The target is a flavodoxin domain-containing protein from Spirochaetaceae: MRVAVVFFAGAKRNKVRDLAQGVADSLERQGHAVTLIDGDQSRNTKLTVYDYLVLGTSVTSPFRGRIDSRIGEFLSQAGNLLGKKSFAFVVNAPFGAQRGLSRLMDFMEREGLFLRFSEILRSREEADQVVRRLKIDR

The starting binder is a nanobody, numbered sequentially along its chain: QVQLQESGGGLVQAGGSLRLSCAASGSLSSYRRLTWYRQAPGKQREWVATMISSGKKYYASSVEGRFTLSRDNAKNTVYLQMNSLKPEDTAVYYCNLGRHFLEYWGQGTQVTVSS

A model of the two together, with the target as the first chain:
């Protein structure tokens, strides 16, 4: 499958990028054609050509679990996404990671994405284990 | 747990109209997708129409132009207006409300379109 892994790392969150790369690498080892996309540096990117979308971010407010609201705008400009299979992840955080994941999933569903999986990821090793179990081509 | 109650099904002649209702026991604003499915005897369940939380509405090609989704948030009710009905629209119609990995189904309402 053609897979887009889109991450929203912000200026100082190299961990999001690292985990997104780990997810992308694991999917490539399964034989998928993967494109890694920096959502903060990509404007008007169309995602309609991909068979599957992975979106990843971190919380911007650890207490309240807020995430970058520009994710919603990015998705709204990405074409007709209705029913496209997707996987959401958030980098683990002491507080708010689950709330942040919930907010990310709300943005994705606002644009009609079909959520297949969601995870809070702590490391590239965990990302690889999770991605190998998910079998996204089913 | 939300409860869903479909109504408005029945017998109608081809070319006629029906409006299906799906009343939810909780707020519709809690959901991110509102979907109608239908299932004819001996066939797989078929997607009919979906409203997503952005407000956009999508229809199966077999019903586009004839069916219209709407909602009434004050009544926590989703509607499916079905016009220009054909015998092939005969099915049990199911309401589905979902958010993330949770979804709720109604019991279904029978629509029968005679030729």
């Amino acid at each position: 499958m053609r897979v887009a892994v889109v991450f929203f790392a912000g200026a100082k969150r190299n961990k999001v990028r690292d985990l997104a790369q780990g997810v992308a690498d694991s999917l490539e080892r399964q034989g998928h054609a993967v494109t890694l996309i920096d959502g903060d540096q990509s404007r008007n990117t169309k995602l309609t050509v991909y068979d599957y979308l992975v979106l990843g971010t971190s919380v911007t407010s650890p207490f309240r679990g807020r995430i970058d609201s520009r994710i919603g705008e990015f998705l709204s400009q990405a074409g007709n996404l209705l029913g496209k299979k997707s996987f959401a992840f958030v980098v683990n955080a002491p507080f708010g990671a689950q709330r942040g994941l919930s907010r990310l999933m709300d943005f994705m569903e606002r644009e009609g994405l079909f959520l297949r999986f969601s995870e809070i990821l702590r490391s590239r090793e965990e990302a690889d284990q999770v991605v190998r179990r998910l079998k996204i081509d089913r | 747990q939300v409860q869903l109650q479909e109504s408005g099904g029945g017998l109608v002649q081809a070319g006629g109209s029906l409006r299906l209702s799906c009343a939810a026991s909780g707020s519709l604003s809690s959901y991110r997708r509102l979907t109608w499915y239908r299932q004819a005897p001996g066939k797989q369940r078929e997607w009919v129409a979906t409203m997503i939380s952005s407000g956009k509405k999508y229809y199966a090609s077999s019903v586009e132009g004839r069916f219209t989704l709407s909602r009434d948030n004050a009544k926590n009710t989703v509607y499916l207006q079905m016009n220009s009905l054909k015998p092939e629209d005969t099915a049990v119609y199911y309401c589905n409300l979902g958010r993330h990995f949770l979804e709720y189904w109604g019991q279904g309402t029978q629509v029968t379109v005679s030729s």

All structures and binding effects described here are predicted by computer, not measured in a lab.

## Tyrosine at 33

True or false: tyrosine in place of the binder's Arg33 would improve on the starting design. False: it is predicted to bind far worse.

Arg33, in the CDR1 loop, forms a salt bridge with the target's Glu109. Tyrosine has no positive charge to offer, which may be why the mutant finds no reliable binding position. The starting design remains the template, the best design so far, on which each new mutant is built.

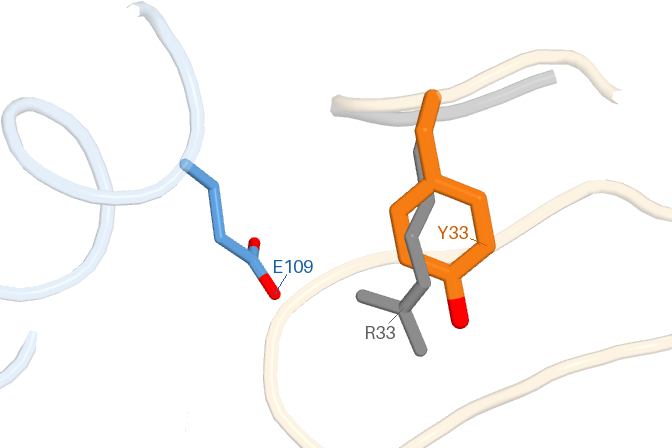
Tyrosine (orange) in place of the binder's Arg33 (gray), with the target's Glu109 (blue). Here and below, any dashes link polar atoms that lie close in one sampled model; a bond that most other predictions lack is treated as absent in the text.

## Changes at 32, 53 and 101

Do glutamine in place of Arg32, glycine in place of Ser53 and tryptophan in place of Phe101 make a poorer binder? No, the prediction is a better one.

In CDR1, Gln32 gives up a salt bridge with the target's Asp106 and rests against Glu109 and Arg110. In CDR2, Gly53 keeps serine's backbone hydrogen bond to that arginine. In CDR3, Trp101 lays its broader ring over the target's Met105, Leu115, Arg116 and Phe117, though it misses Ser118, which phenylalanine touches. We can't apportion the gain from this mutant alone, and all three mutations enter the template.

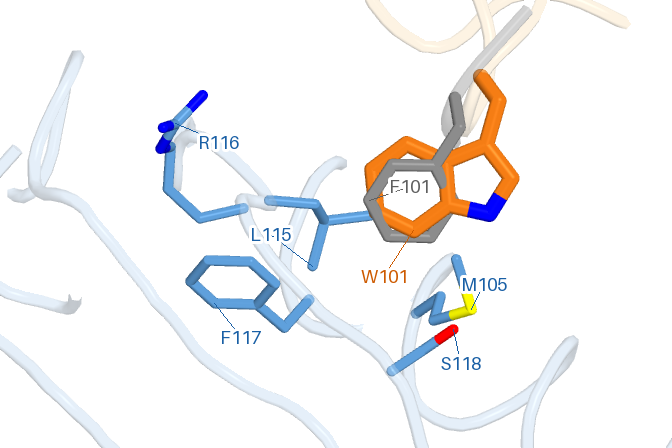
Tryptophan in place of Phe101, with the target's Met105 and Leu115 through Ser118.

## Leucine at 52

Is leucine in place of the binder's Ile52 an improvement? Yes, predicted binding improves, and Leu52 joins the template.

This CDR2 residue keeps its contacts with the target's Glu111 and Gly112 and adds Leu82 and Arg110. Nearby, the binder's Lys56 gains a hydrogen bond to the target backbone at Ser76, while its Arg99 loses one to the target's Ser102. Leucine and isoleucine are the same size, so the benefit probably comes from shape.

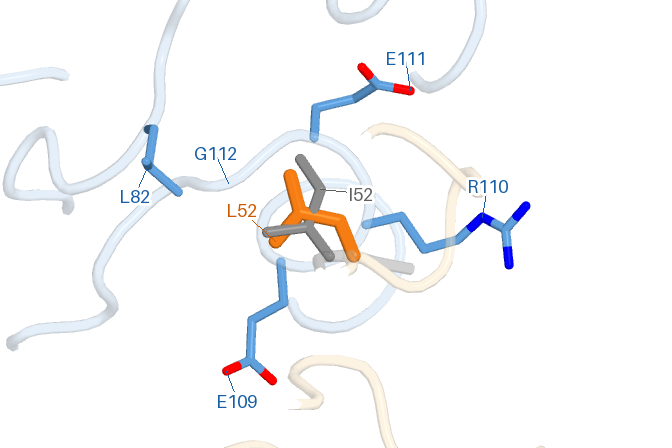
Leucine in place of Ile52, with the target's Leu82 and Glu109 through Gly112.

## Phenylalanine at 99

True or false: a binder with phenylalanine in place of Arg99 would outperform the template. False: it is expected to fall far short.

Arg99, in CDR3, forms a salt bridge with the target's Asp106, whereas phenylalanine only grazes Asp106 and Glu109. Next door, the binder's His100 loses hold of the target's Ser102. A nonpolar ring seems a poor partner for this acidic stretch of helix.

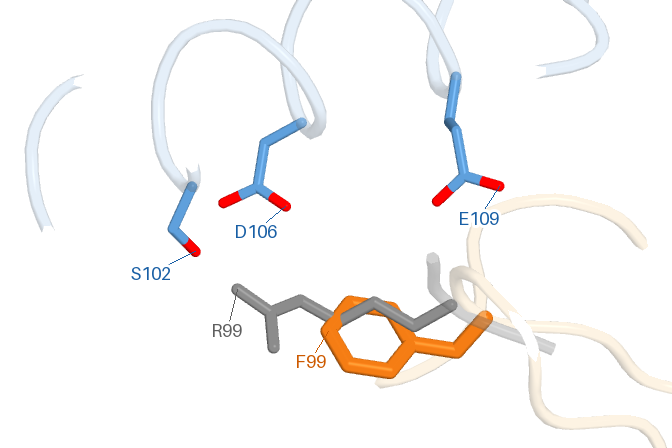
Phenylalanine in place of Arg99, with the target's Ser102, Asp106 and Glu109.

## Changes at 54 and 100

Do glutamine in place of Ser54 and tyrosine in place of His100 make a poorer binder? Yes, a much poorer one in the prediction.

Ser54, in CDR2, hydrogen-bonds to the backbone of the target's Arg110, while glutamine merely leans on that residue. Tyr100 reaches the target's Leu115 but lets go of Ser102. The binder's Lys56 also loses its links to the target's Ser76 and Glu111. These lost polar contacts plausibly explain the drop, though the mutations' effects can't be separated here.

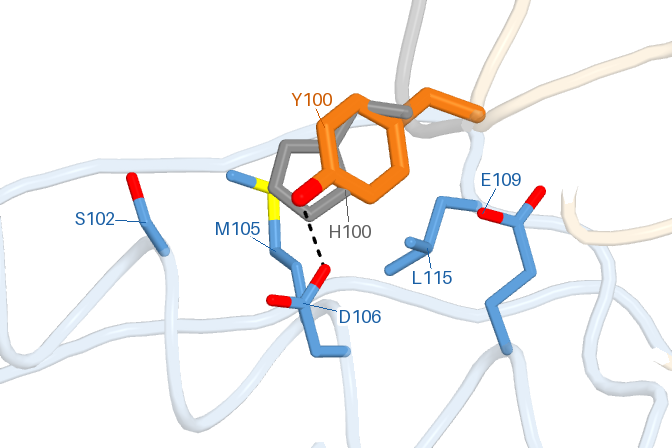
Tyrosine in place of His100, with the target's Ser102, Met105, Asp106, Glu109 and Leu115.

## Changes at 31 and 52

Is a binder with phenylalanine in place of Tyr31 and valine in place of Leu52 an improvement? Yes, it is predicted to bind better, and both mutations are carried forward.

Neither ring at position 31, in CDR1, makes lasting contact with the target. The smaller Val52 keeps the target's Arg110 and Gly112 but releases Leu82 and Glu111. The binder's Thr50 now meets that leucine, and its Arg99 regains the hydrogen bond to the target's Ser102. Valine may let its neighbors settle more comfortably, but an indirect effect of Phe31 is also possible.

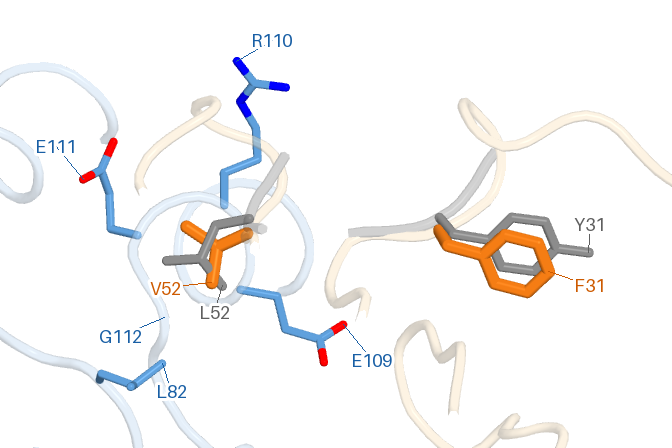
Valine in place of Leu52 and phenylalanine in place of Tyr31, with the target's Leu82 and Glu109 through Gly112.

## Changes at 33, 50 and 58

True or false: a binder with methionine in place of Arg33, aspartate in place of Thr50 and arginine in place of Tyr58 would beat the template. False: computed binding is far worse.

In the template, Arg33 pairs with the target's Glu109, Thr50 touches its Leu82, and Tyr58 covers its Asn80 and Leu82. The mutant can't be placed with confidence, so its contacts are unknown. Removing a salt bridge and putting charges beside a hydrophobic leucine could both hurt.

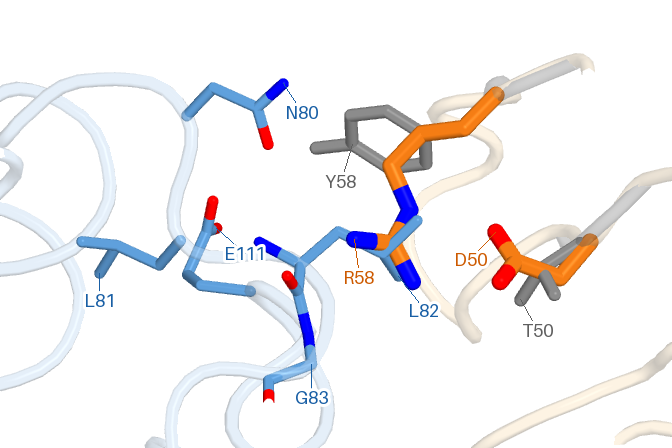
Arginine in place of Tyr58 and aspartate in place of Thr50, overlaid on the template's pose, with the target's Asn80 through Gly83 and Glu111.

## Tyrosine at 32

Does tyrosine in place of Gln32 make a poorer binder? Yes, predicted binding drops sharply.

Tyrosine keeps glutamine's contacts with the target's Glu109 and Arg110 and adds Asp106, while the binder's Arg99 loses its hydrogen bond to the target's Ser102. The ring may crowd this polar network, although the contacts alone don't account for so large a loss.

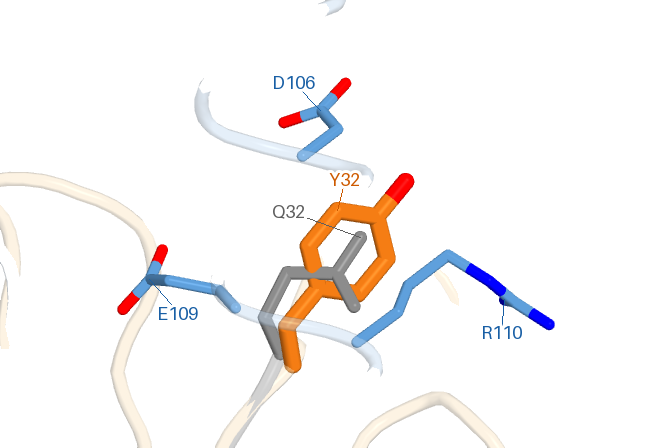
Tyrosine in place of Gln32, with the target's Asp106, Glu109 and Arg110.

## Changes at 33 and 99

Is a binder with asparagine in place of Arg33 and lysine in place of Arg99 an improvement? No, it is predicted to be a big step backward.

The salt bridges to the target's Glu109 and Asp106 vanish, and the new side chains only skim the surface. Asparagine is short and neutral. Lysine keeps the charge yet still fails to bridge, suggesting that arginine's reach and flat, hydrogen-bonding tip matter too. Either mutation could dominate the loss.

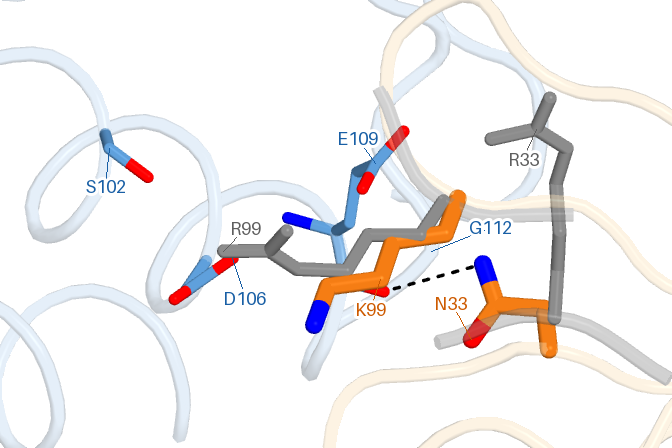
Lysine in place of Arg99 and asparagine in place of Arg33, with the target's Ser102, Asp106, Glu109 and Gly112.

## Changes at 32 and 101

True or false: a binder with phenylalanine in place of Gln32 and glycine in place of Trp101 would outperform the template. False: it is predicted to trail by a wide margin.

Glycine has no side chain, so tryptophan's packing against the target's Met105 and Leu115 through Phe117 disappears. Phe32, like tyrosine, adds contact with the target's Asp106, and the binder's Arg33 loses its salt bridge. The uncovered patch and the new ring may both contribute.

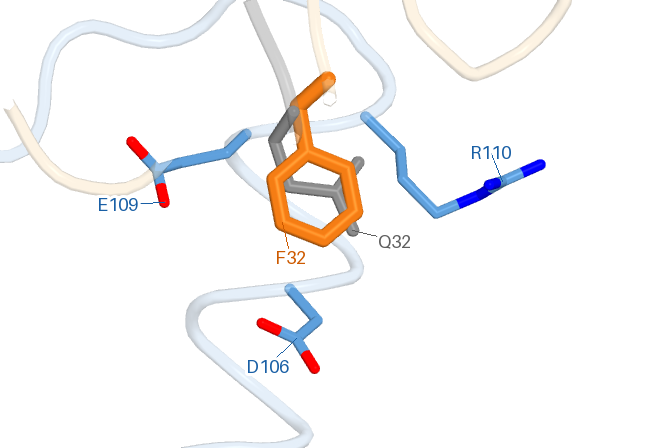
Phenylalanine in place of Gln32, with the target's Asp106, Glu109 and Arg110.

## Tyrosine at 99

Does tyrosine in place of Arg99 make a poorer binder? Yes, its modelled binding is much weaker.

Tyrosine trades the salt bridge with the target's Asp106 for a hydrogen bond and drops the bond to Ser102. The binder's His100 also loses its hydrogen bonds to those target residues. A neutral hydroxyl apparently can't stand in for arginine, and, as with phenylalanine, the disturbance spreads next door.

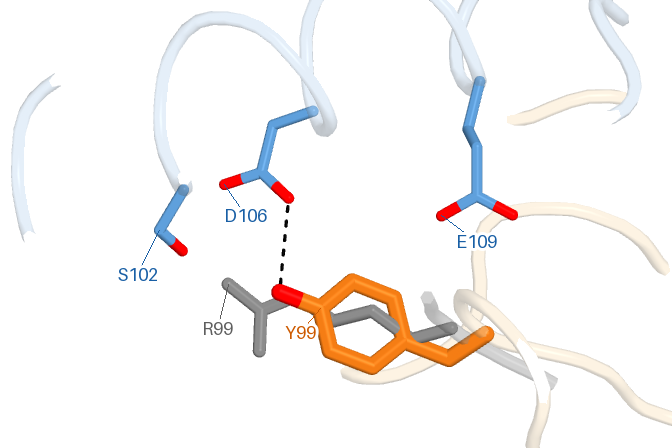
Tyrosine in place of Arg99, with the target's Ser102, Asp106 and Glu109.

## Serine at 53

Is serine in place of the binder's Gly53, restoring the original residue, an improvement? No, the prediction is a step backward.

The backbone hydrogen bond to the target's Arg110 survives, but other contacts shift. The binder's Gln32 moves from the target's Arg110 to Asp106, its Val52 leaves the target's Gly112, and its Arg99 loses the target's Ser102. Glycine's small size or backbone freedom may help CDR2 sit properly.

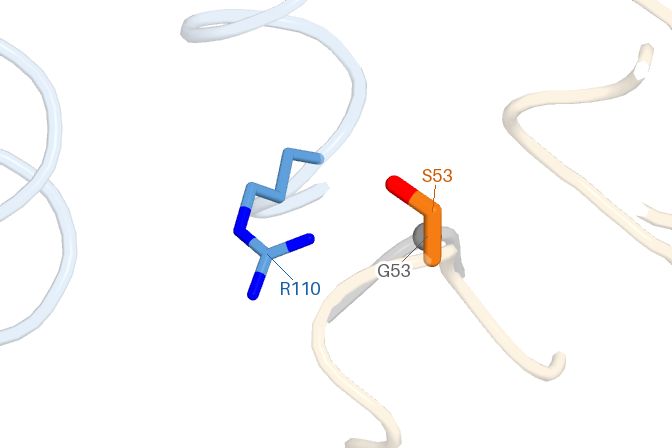
Serine in place of Gly53, with the target's Arg110.

## Tyrosine at 100

True or false: tyrosine in place of the binder's His100, this time alone, would beat the template. False: it is expected to do far worse.

Tyrosine preserves histidine's hydrogen bonds to the target's Ser102, Asp106 and Glu109 and still touches Met105, but its packing shifts from Ser102 to Leu115. The binder's Arg99 also loses its bond to that serine. These modest changes don't fully explain the result, though the larger ring may fit less well against the helix.

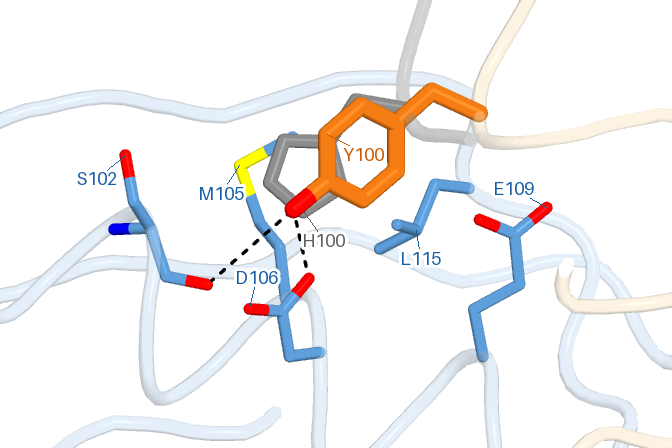
Tyrosine in place of His100, with the target's Ser102, Met105, Asp106, Glu109 and Leu115.

## Glycine at 54

Does glycine in place of Ser54 make a poorer binder? Yes, it is predicted to bind less well.

The backbone-to-backbone hydrogen bond with the target's Arg110 remains, but the bond from serine's hydroxyl to that same backbone is gone. With no other contacts changing, the hydroxyl looks useful, although added loop flexibility could also play a part.

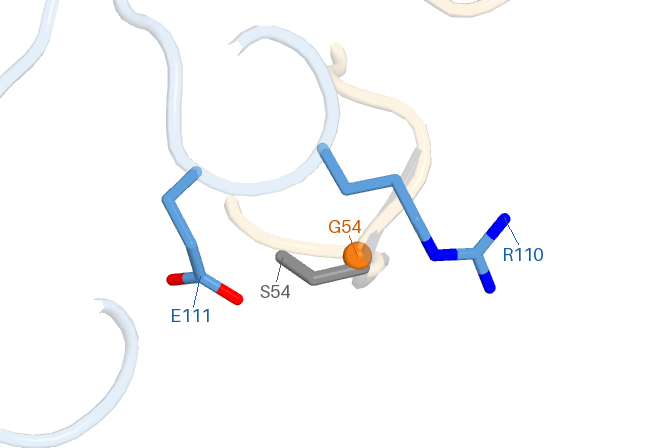
Glycine in place of Ser54, with the target's Arg110 and Glu111.

## Changes at 32 and 52

Is a binder with histidine in place of Gln32 and isoleucine in place of Val52 an improvement? No, it is a large setback for computed binding.

His32 hydrogen-bonds to the target's Asp106 and Ile52 picks up the target's Glu111, but both lose contact with its Arg110. The binder's Trp47 and Thr50 come away from the target's Leu82, and its Lys56 from the target's Ser76. The CDR2 side of the interface appears to loosen, and either mutation could be responsible.

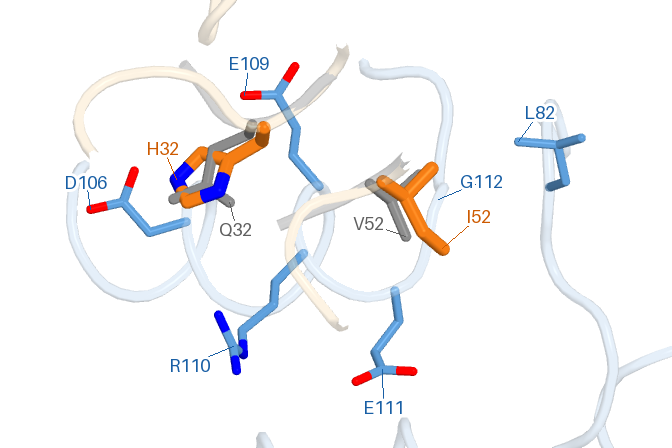
Isoleucine in place of Val52 and histidine in place of Gln32, with the target's Leu82, Asp106 and Glu109 through Gly112.

## Changes at 33 and 58

True or false: a binder with glutamate in place of Arg33 and phenylalanine in place of Tyr58 would outperform the template. False: it is predicted to bind much more weakly.

No dependable bound arrangement emerges. Phenylalanine removes only a hydroxyl from the ring that meets the target's Asn80 and Leu82, whereas glutamate puts a negative charge where arginine pairs with the target's Glu109. Repulsion is the likelier cause, though Phe58 isn't tested alone.

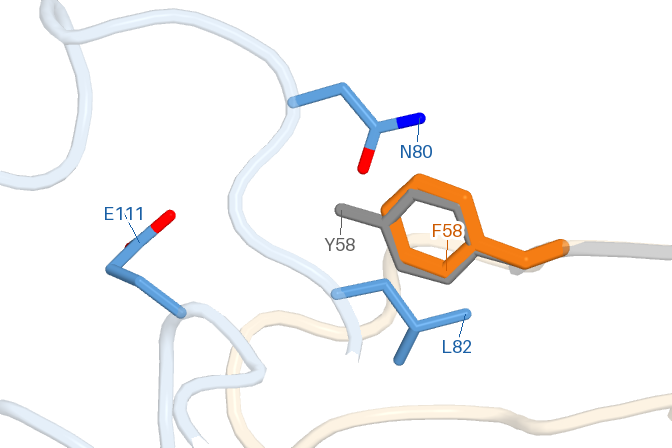
Phenylalanine in place of Tyr58, overlaid on the template's pose, with the target's Asn80, Leu82 and Glu111.

## What the predictions favor

The best design carries Phe31, Gln32, Val52, Gly53 and Trp101. It is predicted to bind far better than the starting nanobody, with a confidently modelled interface.

Its sequence is: QVQLQESGGGLVQAGGSLRLSCAASGSLSSFQRLTWYRQAPGKQREWVATMVGSGKKYYASSVEGRFTLSRDNAKNTVYLQMNSLKPEDTAVYYCNLGRHWLEYWGQGTQVTVSS

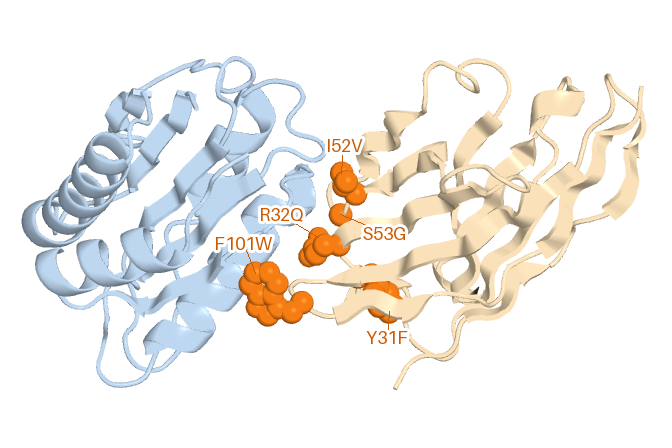
The whole final complex, with the target pale blue, the binder pale orange and side chains that differ from the start as orange spheres.

The predictions favor arginines at binder positions 33 and 99, paired with Glu109 and Asp106 on the target's helix. Every mutant replacing either fares far worse, including the one carrying lysine at 99. Beside them, the preference is for glutamine at 32 and histidine at 100. Rings at 32 and tyrosine at 100 are best avoided, even though they make new contacts.

Where the target's helix ends, around Arg110 to Gly112, the predictions favor small CDR2 residues: valine at 52 (tested together with Phe31), glycine at 53, and serine at 54 to bond with the target backbone. The binder's Lys56, never varied, adds a salt bridge to the target's Glu111.

Hydrophobic packing flanks this polar center. The favored design puts a large aromatic side chain at 101 against the target's Met105 and Leu115 through Phe117. On the other side, the binder's Thr50, Tyr58 and framework Trp47 surround the target's Leu82. The predictions argue against stripping the ring from 101 or adding charges at 50 and 58, though both warnings come from mutants with several changes.